Target, the PTB domain of human epidermal growth factor receptor kinase substrate 8-like protein 1: QYPVNHLVTFCLGEDDGVHTVEDASRKLAVMDSQGRVWAQEMLLRVSPDHVTLLDPASKEELESYPLGAIVRCDAVMPPGRSRSLLLLVCQEPERAQPDVHFFQGLRLGAELIREDIQGALHNYRSGRGE

Starting antibody Fv: VH: EVQLVQSGAEVKKPGSSVKVSCKASGYTSTSLYSHWVRQAPGQGLEWIGEISPKSGTIKYNQKFKDRATLTVDKSTSTAYMELSSLRSEDTAVYYCARMRRIIIESRDEVWGQGTLVTVSS VL: DIQMTQSPSSVSASVGDRVTITCKASQSIKNNLAWYQQKPGKSPKLLIYKANNLQSGVPSRFSDSGSGTDFTLTISSLQPEDFATYFCQQDYGGTWTFGGGTKVEIK

Folding the sequences together gives this model.
């Protein structure tokens, strides 16, 4: 489990001018400059079938993303930030548009969390390629 | 676009129960938690509880924990709130709302139209 | 449980007036404060979330200031469509509590 700060989630294509990951990164920078970003501490758990967000105090599930719904997992450096952020793009099959989530690692950096999730994605996809 | 449609108005006698339904039209994300809120005539808003769409885990306002039951039917995208041992002070408009537990930069909060429940002898 | 004390209970105002509504939590809720607008016969409508974030589609004349326990909703220039009842709401700790409401009426 990784302690992280959730910064914001965007629904791509529904917000004015937010159609790509690059658009989302620019909008996050604007929101940062306006003081509109409020970090929410979470635990991020990587499992063989899901990435799950938990409340750190109660351990209750906040959200959970099946690995099959994760279409992109990167570490990015949006303008105005001095540390990389974890970027997670999730597309549920029934939704018209994906979500883009931005997290900041609290103990371990975004690159290490990205590597763990990418490893889980690789194992998941290899098992389904049977 | 998701819309929440609630069941129609009901008139109930004291001591009975009422079950209000809240059905999503269109796609509903598995991340949307269902909340129930009521509003007595001329009064403010009062939270009843929240139910998880996946696990069915419920949080209740302690005031209602002994009388309210929240459920979901995943196959029909319908949430239910049942209130038992009705009293005249339970007369209110009952709202359902669905929203995520995380911060979304977009409109991802949806309310039903409300259901009037009248409790009278 | 966290109690939300909202004041005033009503305000009589004219189009163009600046209106302020205050909300006080019984303990720190950090920034976990929302404001809702409700018109008669309608469901509540979210205006502001996490204390100072304007919901998409809400006019910029609506703003919030404060954190911790004391919050203020400001309508900088009241418009005819703003005559409604306003509620603050906390969501800190996984439960919801609403303030008692403030009715904004035409003078």
């Amino acid at each position: 489990q990784y302690p992280v700060n959730h910064l914001v989630t965007f629904c791509l294509g529904e917000d004015d001018g937010v159609h790509t990951v690059e658009d989302a990164s620019r909008k996050l920078a604007v929101m940062d400059s306006q003081g509109r970003v409020w970090a929410q501490e979470m635990l991020l758990r990587v499992s063989p079938d899901h990435v799950t967000l938990l409340d750190p105090a109660s351990k209750e599930e906040l959200e959970s993303y099946p690995l099959g719904a994760i279409v992109r997992c990167d570490a990015v450096m949006p303008p105005g930030r001095s540390r990389s952020l974890l970027l997670l793009v999730c597309q549920e099959p029934e939704r018209a548009q994906p979500d883009v989530h931005f997290f900041q690692g609290l103990r371990l950096g975004a690159e290490l969390i990205r590597e763990d999730i990418q490893g889980a994605l690789h194992n998941y996809r290899s098992g389904r390629g049977e | 676009e998701v819309q929440l449609v609630q069941s129609g108005a009901e008139v109930k006698k004291p001591g009975s129960s009422v079950k209000v339904s809240c059905k999503a039209s269109g796609y509903t994300s598995t991340s949307l938690y269902s909340h129930w809120v009521r509003q007595a005539p001329g009064q403010g808003l009062e939270w009843i509880g929240e139910i998880s769409p996946k696990s069915g885990t419920i949080k209740y306002n302690q005031k209602f924990k002994d009388r309210a039951t929240l459920t979901v039917d995943k196959s029909t995208s319908t949430a239910y709130m049942e209130l038992s041992s009705l009293r005249s002070e339970d007369t209110a408009v009952y709202y359902c709302a669905r929203m995520r537990r995380i911060i979304i930069e977009s409109r991802d909060e949806v309310w039903g139209q409300g259901t009037l429940v009248t409790v009278s002898s | 449980d966290i109690q939300m004390t909202q004041s005033p209970s009503s305000v009589s105002a004219s189009v163009g007036d600046r209106v302020t509504i205050t909300c006080k939590a019984s303990q720190s809720i950090k920034n976990n404060l929302a404001w809702y607008q409700q018109k008669p016969g309608k469901s509540p409508k979210l205006l502001i979330y996490k204390a100072n974030n304007l919901q998409s589609g809400v006019p910029s004349r609506f703003s919030d200031s404060g954190s911790g326990t004391d919050f203020t909703l400001t309508i900088s220039s009241l418009q005819p469509e703003d005559f409604a009842t306003y509620f603050c709401q906390q969501d800190y700790g996984g439960t919801w509590t609403f303030g008692g409401g403030t009715k904004v009426e035409i003078k």

The site combined target strands with nearby loops and a helix. CDR-H3 paired its backbone with target Thr9, other heavy-chain contacts reached the target's acidic Glu60, Glu63, Glu92 and Asp99, and the light chain lay against target Trp38. Numbering ran sequentially along each chain, without an antibody scheme.

All structures and effects came from computation, not experiment. Each design was built on and compared with the baseline, the best design so far.

## Design 1

Heavy-chain Ile104Thr replaced a side chain resting on target Thr9. The binder bearing it was predicted to stick about as well as the baseline, which was retained. Threonine, also β-branched, kept that contact, suggesting that a fully nonpolar residue was unnecessary.

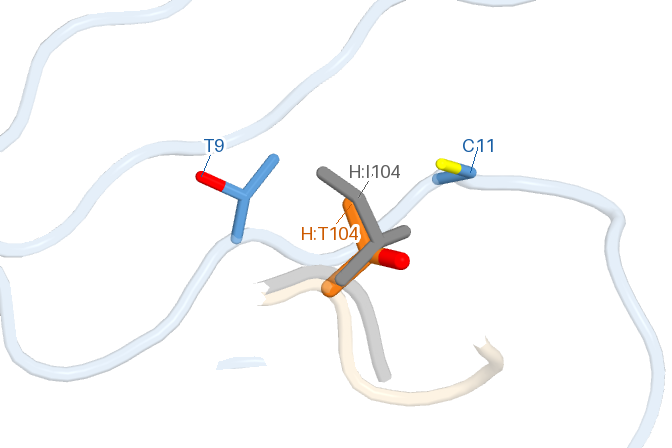
Heavy-chain Ile104Thr near target Thr9 and Cys11, with the old side chain gray, the new one orange and target residues blue. Each close-up shows one of several predicted models, with close polar atoms joined by dashes; a bond that most other predictions lack is treated as absent in the text.

## Design 2

Heavy-chain Tyr27Gln removed a CDR-H1 tyrosine that hydrogen-bonded to target Glu92 and lay against Glu94 and Arg95. What it did in the model was reduce binding slightly, and it was dropped. Glutamine only grazed Glu94, probably lacking the ring's broad packing surface.

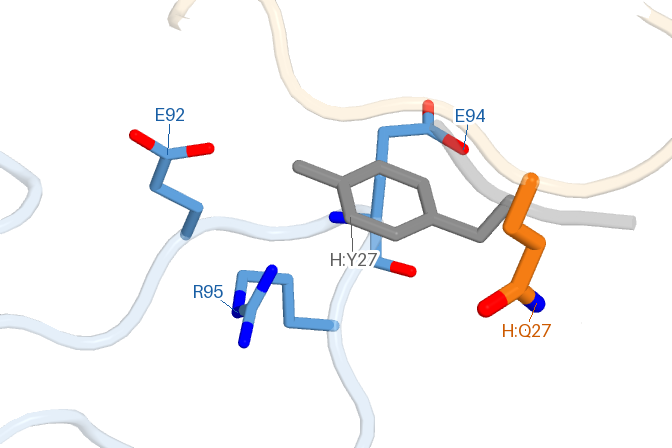
Heavy-chain Tyr27Gln with target Glu92, Glu94 and Arg95.

## Design 3

Heavy-chain Ile103His changed a CDR-H3 residue bonded backbone to backbone with target Thr9. Predicted affinity was roughly maintained, and the baseline stood. Histidine kept that hydrogen bond, added one to the target's Leu7 backbone and touched Val8 and Trp38, though losses elsewhere may have offset this.

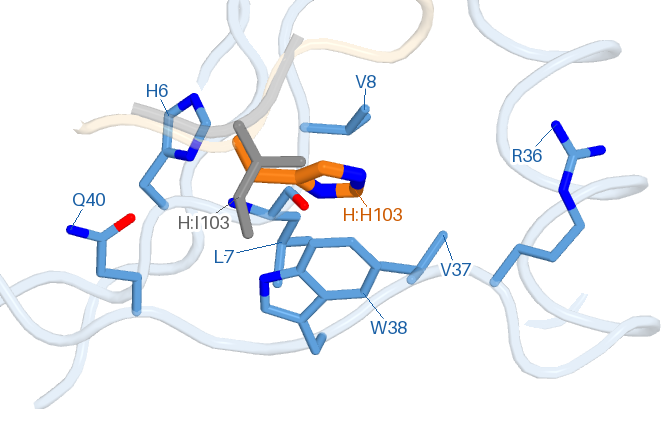
Heavy-chain Ile103His with target Leu7, Val8 and Trp38.

## Design 4

Heavy-chain Ser106Ala took the hydroxyl from a CDR-H3 residue that just brushed target Cys11 and Asp15. Put simply, the modelled binder stuck less tightly, so serine stayed. Alanine made no lasting contact, but so small a loss did not readily explain the decline.

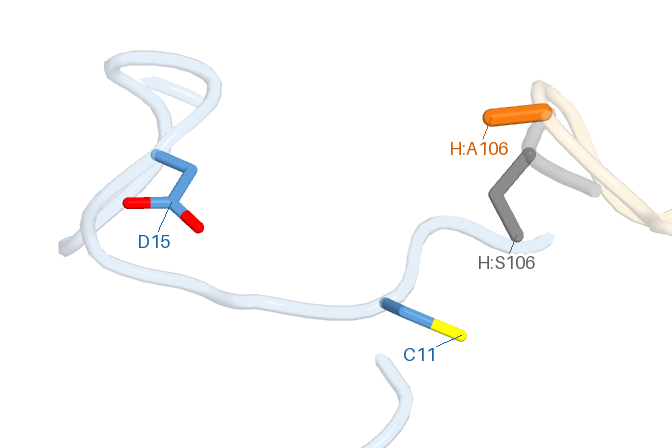
Heavy-chain Ser106Ala with target Cys11 and Asp15.

## Design 5

Heavy-chain Ile102His replaced a CDR-H3 side chain nestled against target His6, Met42 and Glu63. The computed effect on binding was a large reduction, and isoleucine was retained. No reliable pose emerged, so a mismatch between the polar ring and isoleucine's niche remained conjecture.

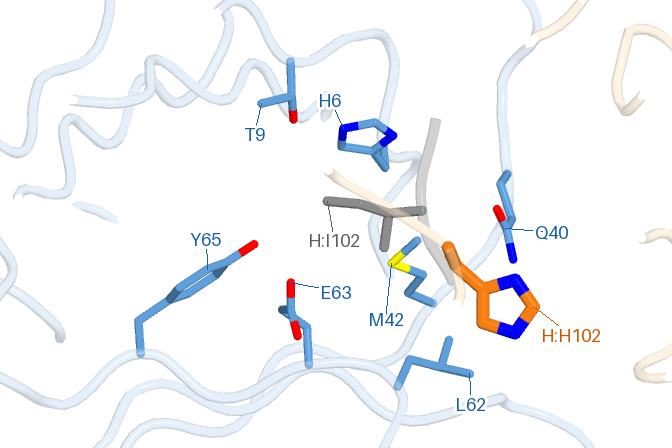
Heavy-chain Ile102His with target His6, Met42 and Glu63.

## Design 6

Heavy-chain Tyr33Arg/Glu105Tyr came with light-chain Asn52Leu. Tyr33 had hydrogen-bonded to the target's Glu61 backbone, and Asn52 to target Trp38. Glu105 had paired with target Thr9, touched Phe10 and Met31, and formed salt bridges with Lys27 and Arg36. Predicted consequence: weakened binding, so none was kept.

Arg33 made no stable contact, Leu52 met target Arg36 instead of Trp38, and Tyr105 kept the backbone pairing without the salt bridges. Any of these changes could have contributed.

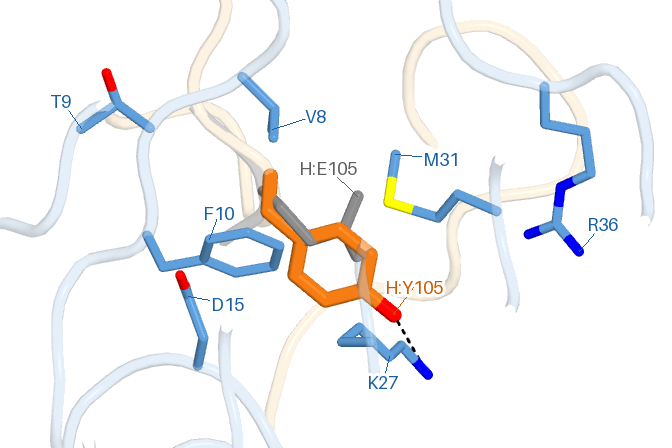
Heavy-chain Glu105Tyr with target Thr9, Phe10, Lys27, Met31 and Arg36.

## Design 7

Light-chain Asn31Leu altered a CDR-L1 residue lying against target Trp38. The binder carrying it was expected to hold about as well as the baseline, which stayed. Leucine covered the same ring, so this contact apparently did not need an amide.

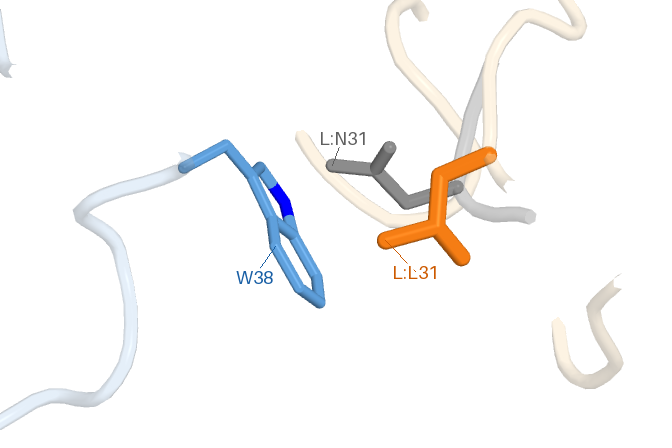
Light-chain Asn31Leu with target Trp38.

## Design 8

Heavy-chain Ser31Lys lengthened a CDR-H1 residue that touched target Glu63. What it did, basically, was boost predicted binding, and this design became the baseline. Lysine lay along target Glu63 and Tyr65 and formed a salt bridge with Glu92, which lost its hydrogen bond to heavy-chain Tyr27. Reach and positive charge probably suited the acidic patch in this background.

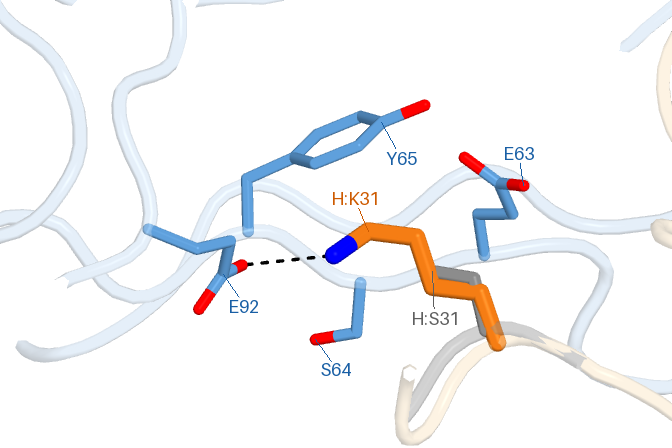
Heavy-chain Ser31Lys with target Glu63, Tyr65 and Glu92.

## Design 9

Heavy-chain Tyr27Asp/Arg100Lys was combined with light-chain Asn31Ile. Tyr27 had rested on target Glu94 and Arg95, Arg100 had formed salt bridges with target Glu63 and Asp99, and Asn31 had touched target Trp38. Computed affinity decreased sharply, and the set was discarded.

The pose was too uncertain to read. Aspartate may have been repelled by nearby acids, or lysine may have failed to span two carboxylates as arginine did, but neither change was isolated.

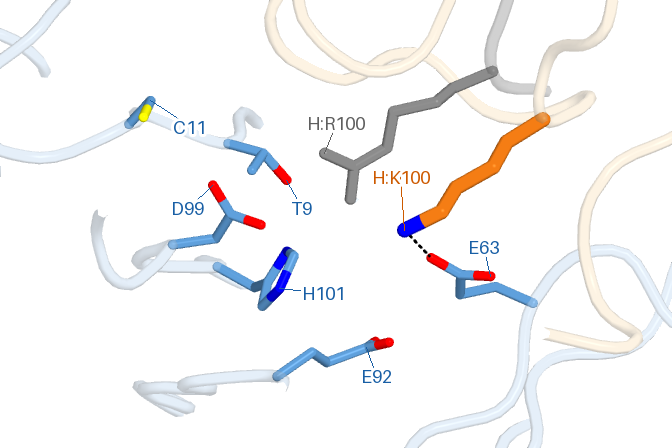
Heavy-chain Arg100Lys with target Glu63, Glu92 and Asp99.

## Design 10

Heavy-chain Ile102Tyr placed an aromatic ring where isoleucine met target His6, Met42 and Glu63. In short, the binder was predicted to stick far less tightly, and the baseline stood. Tyrosine kept all three neighbours, hydrogen-bonded to His6 and reached target Gln40, while heavy-chain Lys31 and Lys54 lost packing. Its bulk may have disturbed the surrounding fit.

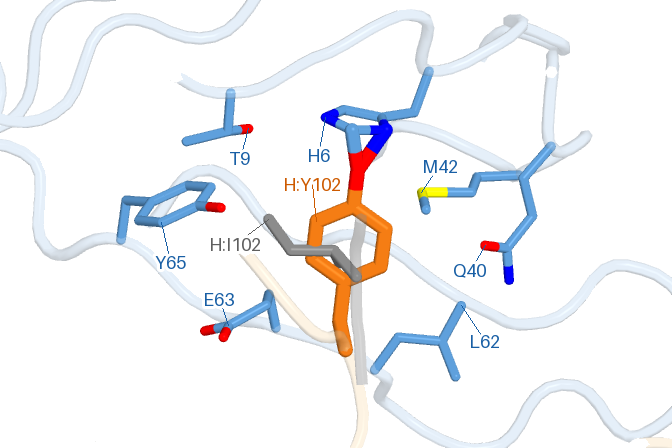
Heavy-chain Ile102Tyr with target His6, Gln40, Met42 and Glu63.

## Design 11

Heavy-chain Arg100Tyr/Ile102His/Glu105Tyr changed three CDR-H3 residues. Their target partners had included Glu63 and Asp99 for arginine, His6 and Met42 for isoleucine, and Thr9 and Lys27 for glutamate. Judged against the baseline, the modelled effect was a large reduction in binding, and the design was dropped.

The binder shifted: Tyr100 only skimmed the target, His102 moved to target Leu62, and Tyr105 had no steady partner. Lost charge pairing and packing plausibly acted together.

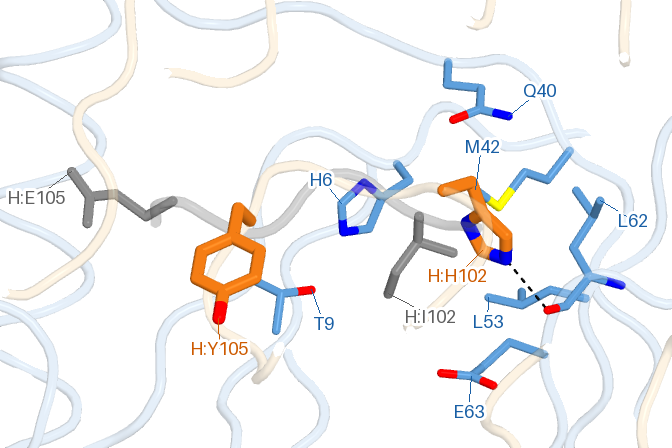
Heavy-chain Ile102His/Glu105Tyr with target His6, Thr9, Met42 and Leu62.

## Design 12

Heavy-chain Lys54Arg/Ser106Lys accompanied light-chain Gly93Arg. In the baseline, Lys54 of CDR-H2 formed a salt bridge with target Glu61, Ser106 hydrogen-bonded to target Asp15, and Gly93 of CDR-L3 had no regular contact. Computed consequence: slightly strengthened binding, and all three were carried forward.

Arg54 kept the bridge, Lys106 lay against Asp15, and Arg93 remained unengaged. Extra positive charge may have complemented the acidic site, though no single substitution could be credited.

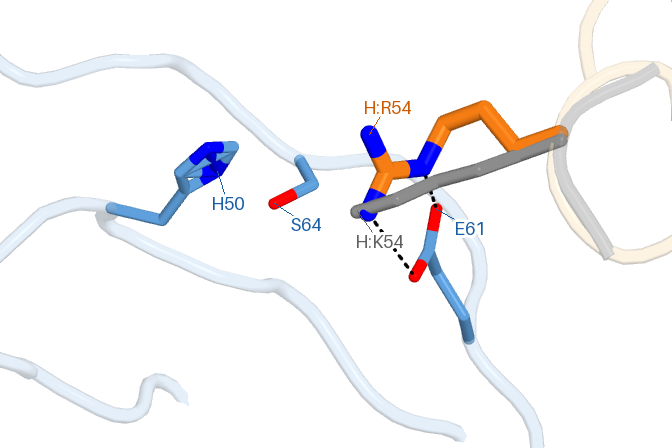
Heavy-chain Lys54Arg with target His50, Glu61 and Ser64.

## Design 13

Heavy-chain Ile103Asn put a small amide on a residue whose backbone paired with target Thr9. The binder bearing it was predicted to stick better than the baseline and replaced it. Asparagine made only the same backbone bond, so its contacts did not explain the gain.

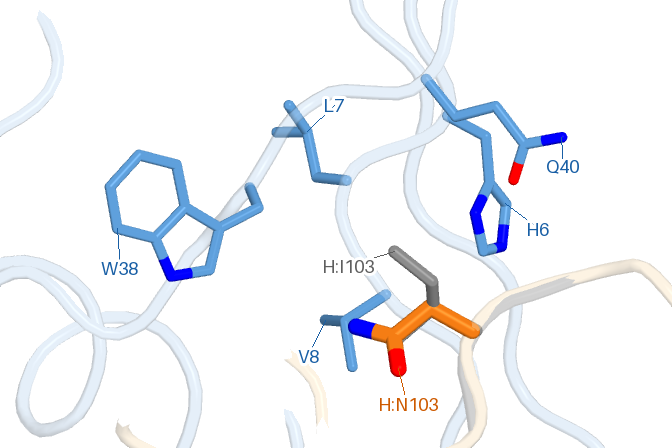
Heavy-chain Ile103Asn with target Leu7, Val8, Trp38 and Gln40.

## Design 14

Heavy-chain Asn103Ile/Lys106Ala was joined by light-chain Arg93Gly. Asn103 had paired with target Thr9, Lys106 by now only grazed target Asp16, and Arg93 had no stable partner. What the trio did was leave predicted binding about as it was, and the baseline stayed.

Ile103 kept the pairing, Ala106 touched target Cys11, and Gly93 remained unengaged. Earlier designs had disfavoured both Ile103 and Ala106, so these effects seemed to depend on the surrounding sequence.

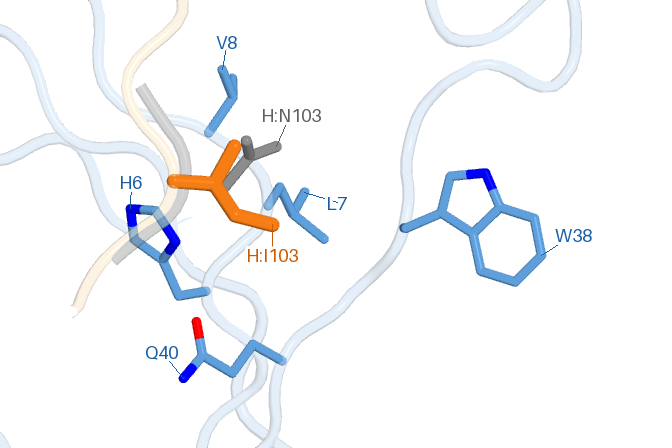
Heavy-chain Asn103Ile with target Leu7, Val8, Trp38 and Gln40.

## Design 15

Heavy-chain Lys31Ser removed the lysine that bridged to target Glu92 and lay along Glu63 and Tyr65. Modelled affinity was essentially maintained, and lysine stayed in the baseline. Serine touched only Glu63, but heavy-chain Ser29 gained a hydrogen bond to Glu92 and heavy-chain Arg54 one to target His50, perhaps compensating.

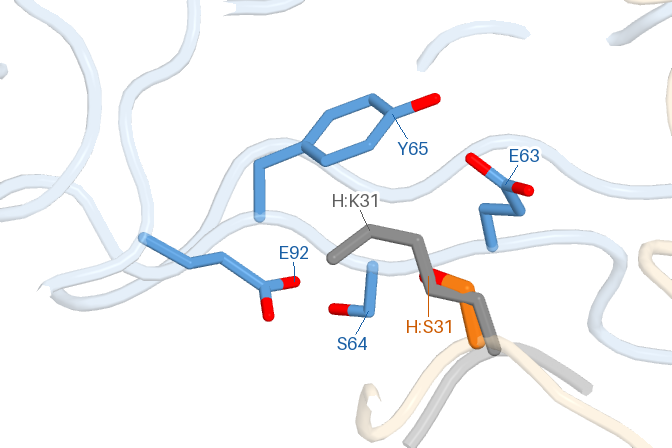
Heavy-chain Lys31Ser with target Glu63, Tyr65 and Glu92.

## Design 16

Light-chain Ser56Lys changed a CDR-L2 residue with no persistent target contact. Put simply, the binder was expected to stick much as before, and the substitution was not adopted. Lysine formed a salt bridge with target Asp16, possibly too exposed to water to add much.

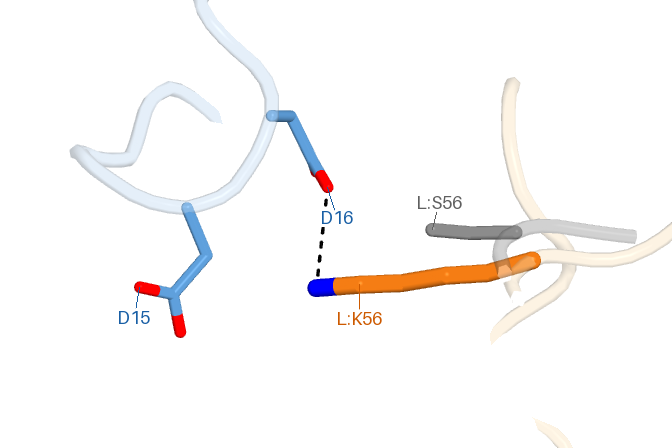
Light-chain Ser56Lys with target Asp15 and Asp16.

## Overall best

Design 13 finished best, with predicted binding far better than at the start. It carried heavy-chain Ser31Lys/Lys54Arg/Ile103Asn/Ser106Lys and light-chain Gly93Arg, and its interface was modelled with confidence.

Final sequence: VH: EVQLVQSGAEVKKPGSSVKVSCKASGYTSTKLYSHWVRQAPGQGLEWIGEISPRSGTIKYNQKFKDRATLTVDKSTSTAYMELSSLRSEDTAVYYCARMRRINIEKRDEVWGQGTLVTVSS VL: DIQMTQSPSSVSASVGDRVTITCKASQSIKNNLAWYQQKPGKSPKLLIYKANNLQSGVPSRFSDSGSGTDFTLTISSLQPEDFATYFCQQDYRGTWTFGGGTKVEIK

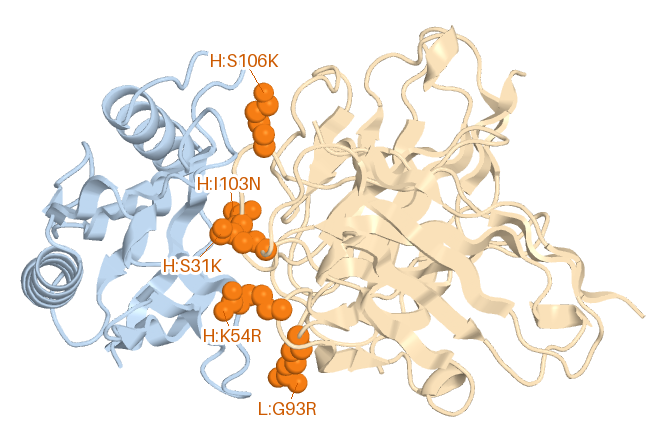
The final complex, with the target pale blue, the binder pale orange and side chains differing from the start as orange spheres.

## What the target wanted

The predictions favoured a heavy-chain CDR-H3 paired with target Thr9 through the backbones of residues 103 and 105, with aliphatic Ile102 against target His6 and Met42. They also favoured keeping heavy-chain Arg100 opposite target Glu63 and Asp99, and Glu105 opposite target Lys27, although both were changed only in combinations.

Elsewhere on the heavy chain, an aromatic residue at 27 was mildly preferred, while Lys31 and Asn103 helped when introduced but appeared dispensable in other backgrounds. Heavy-chain 104 tolerated threonine, and light-chain 31 covered target Trp38 with either asparagine or leucine.

The models argued against rings at heavy-chain 102, against combinations that stripped CDR-H3 of its salt bridges, and against assuming that an added contact meant tighter binding.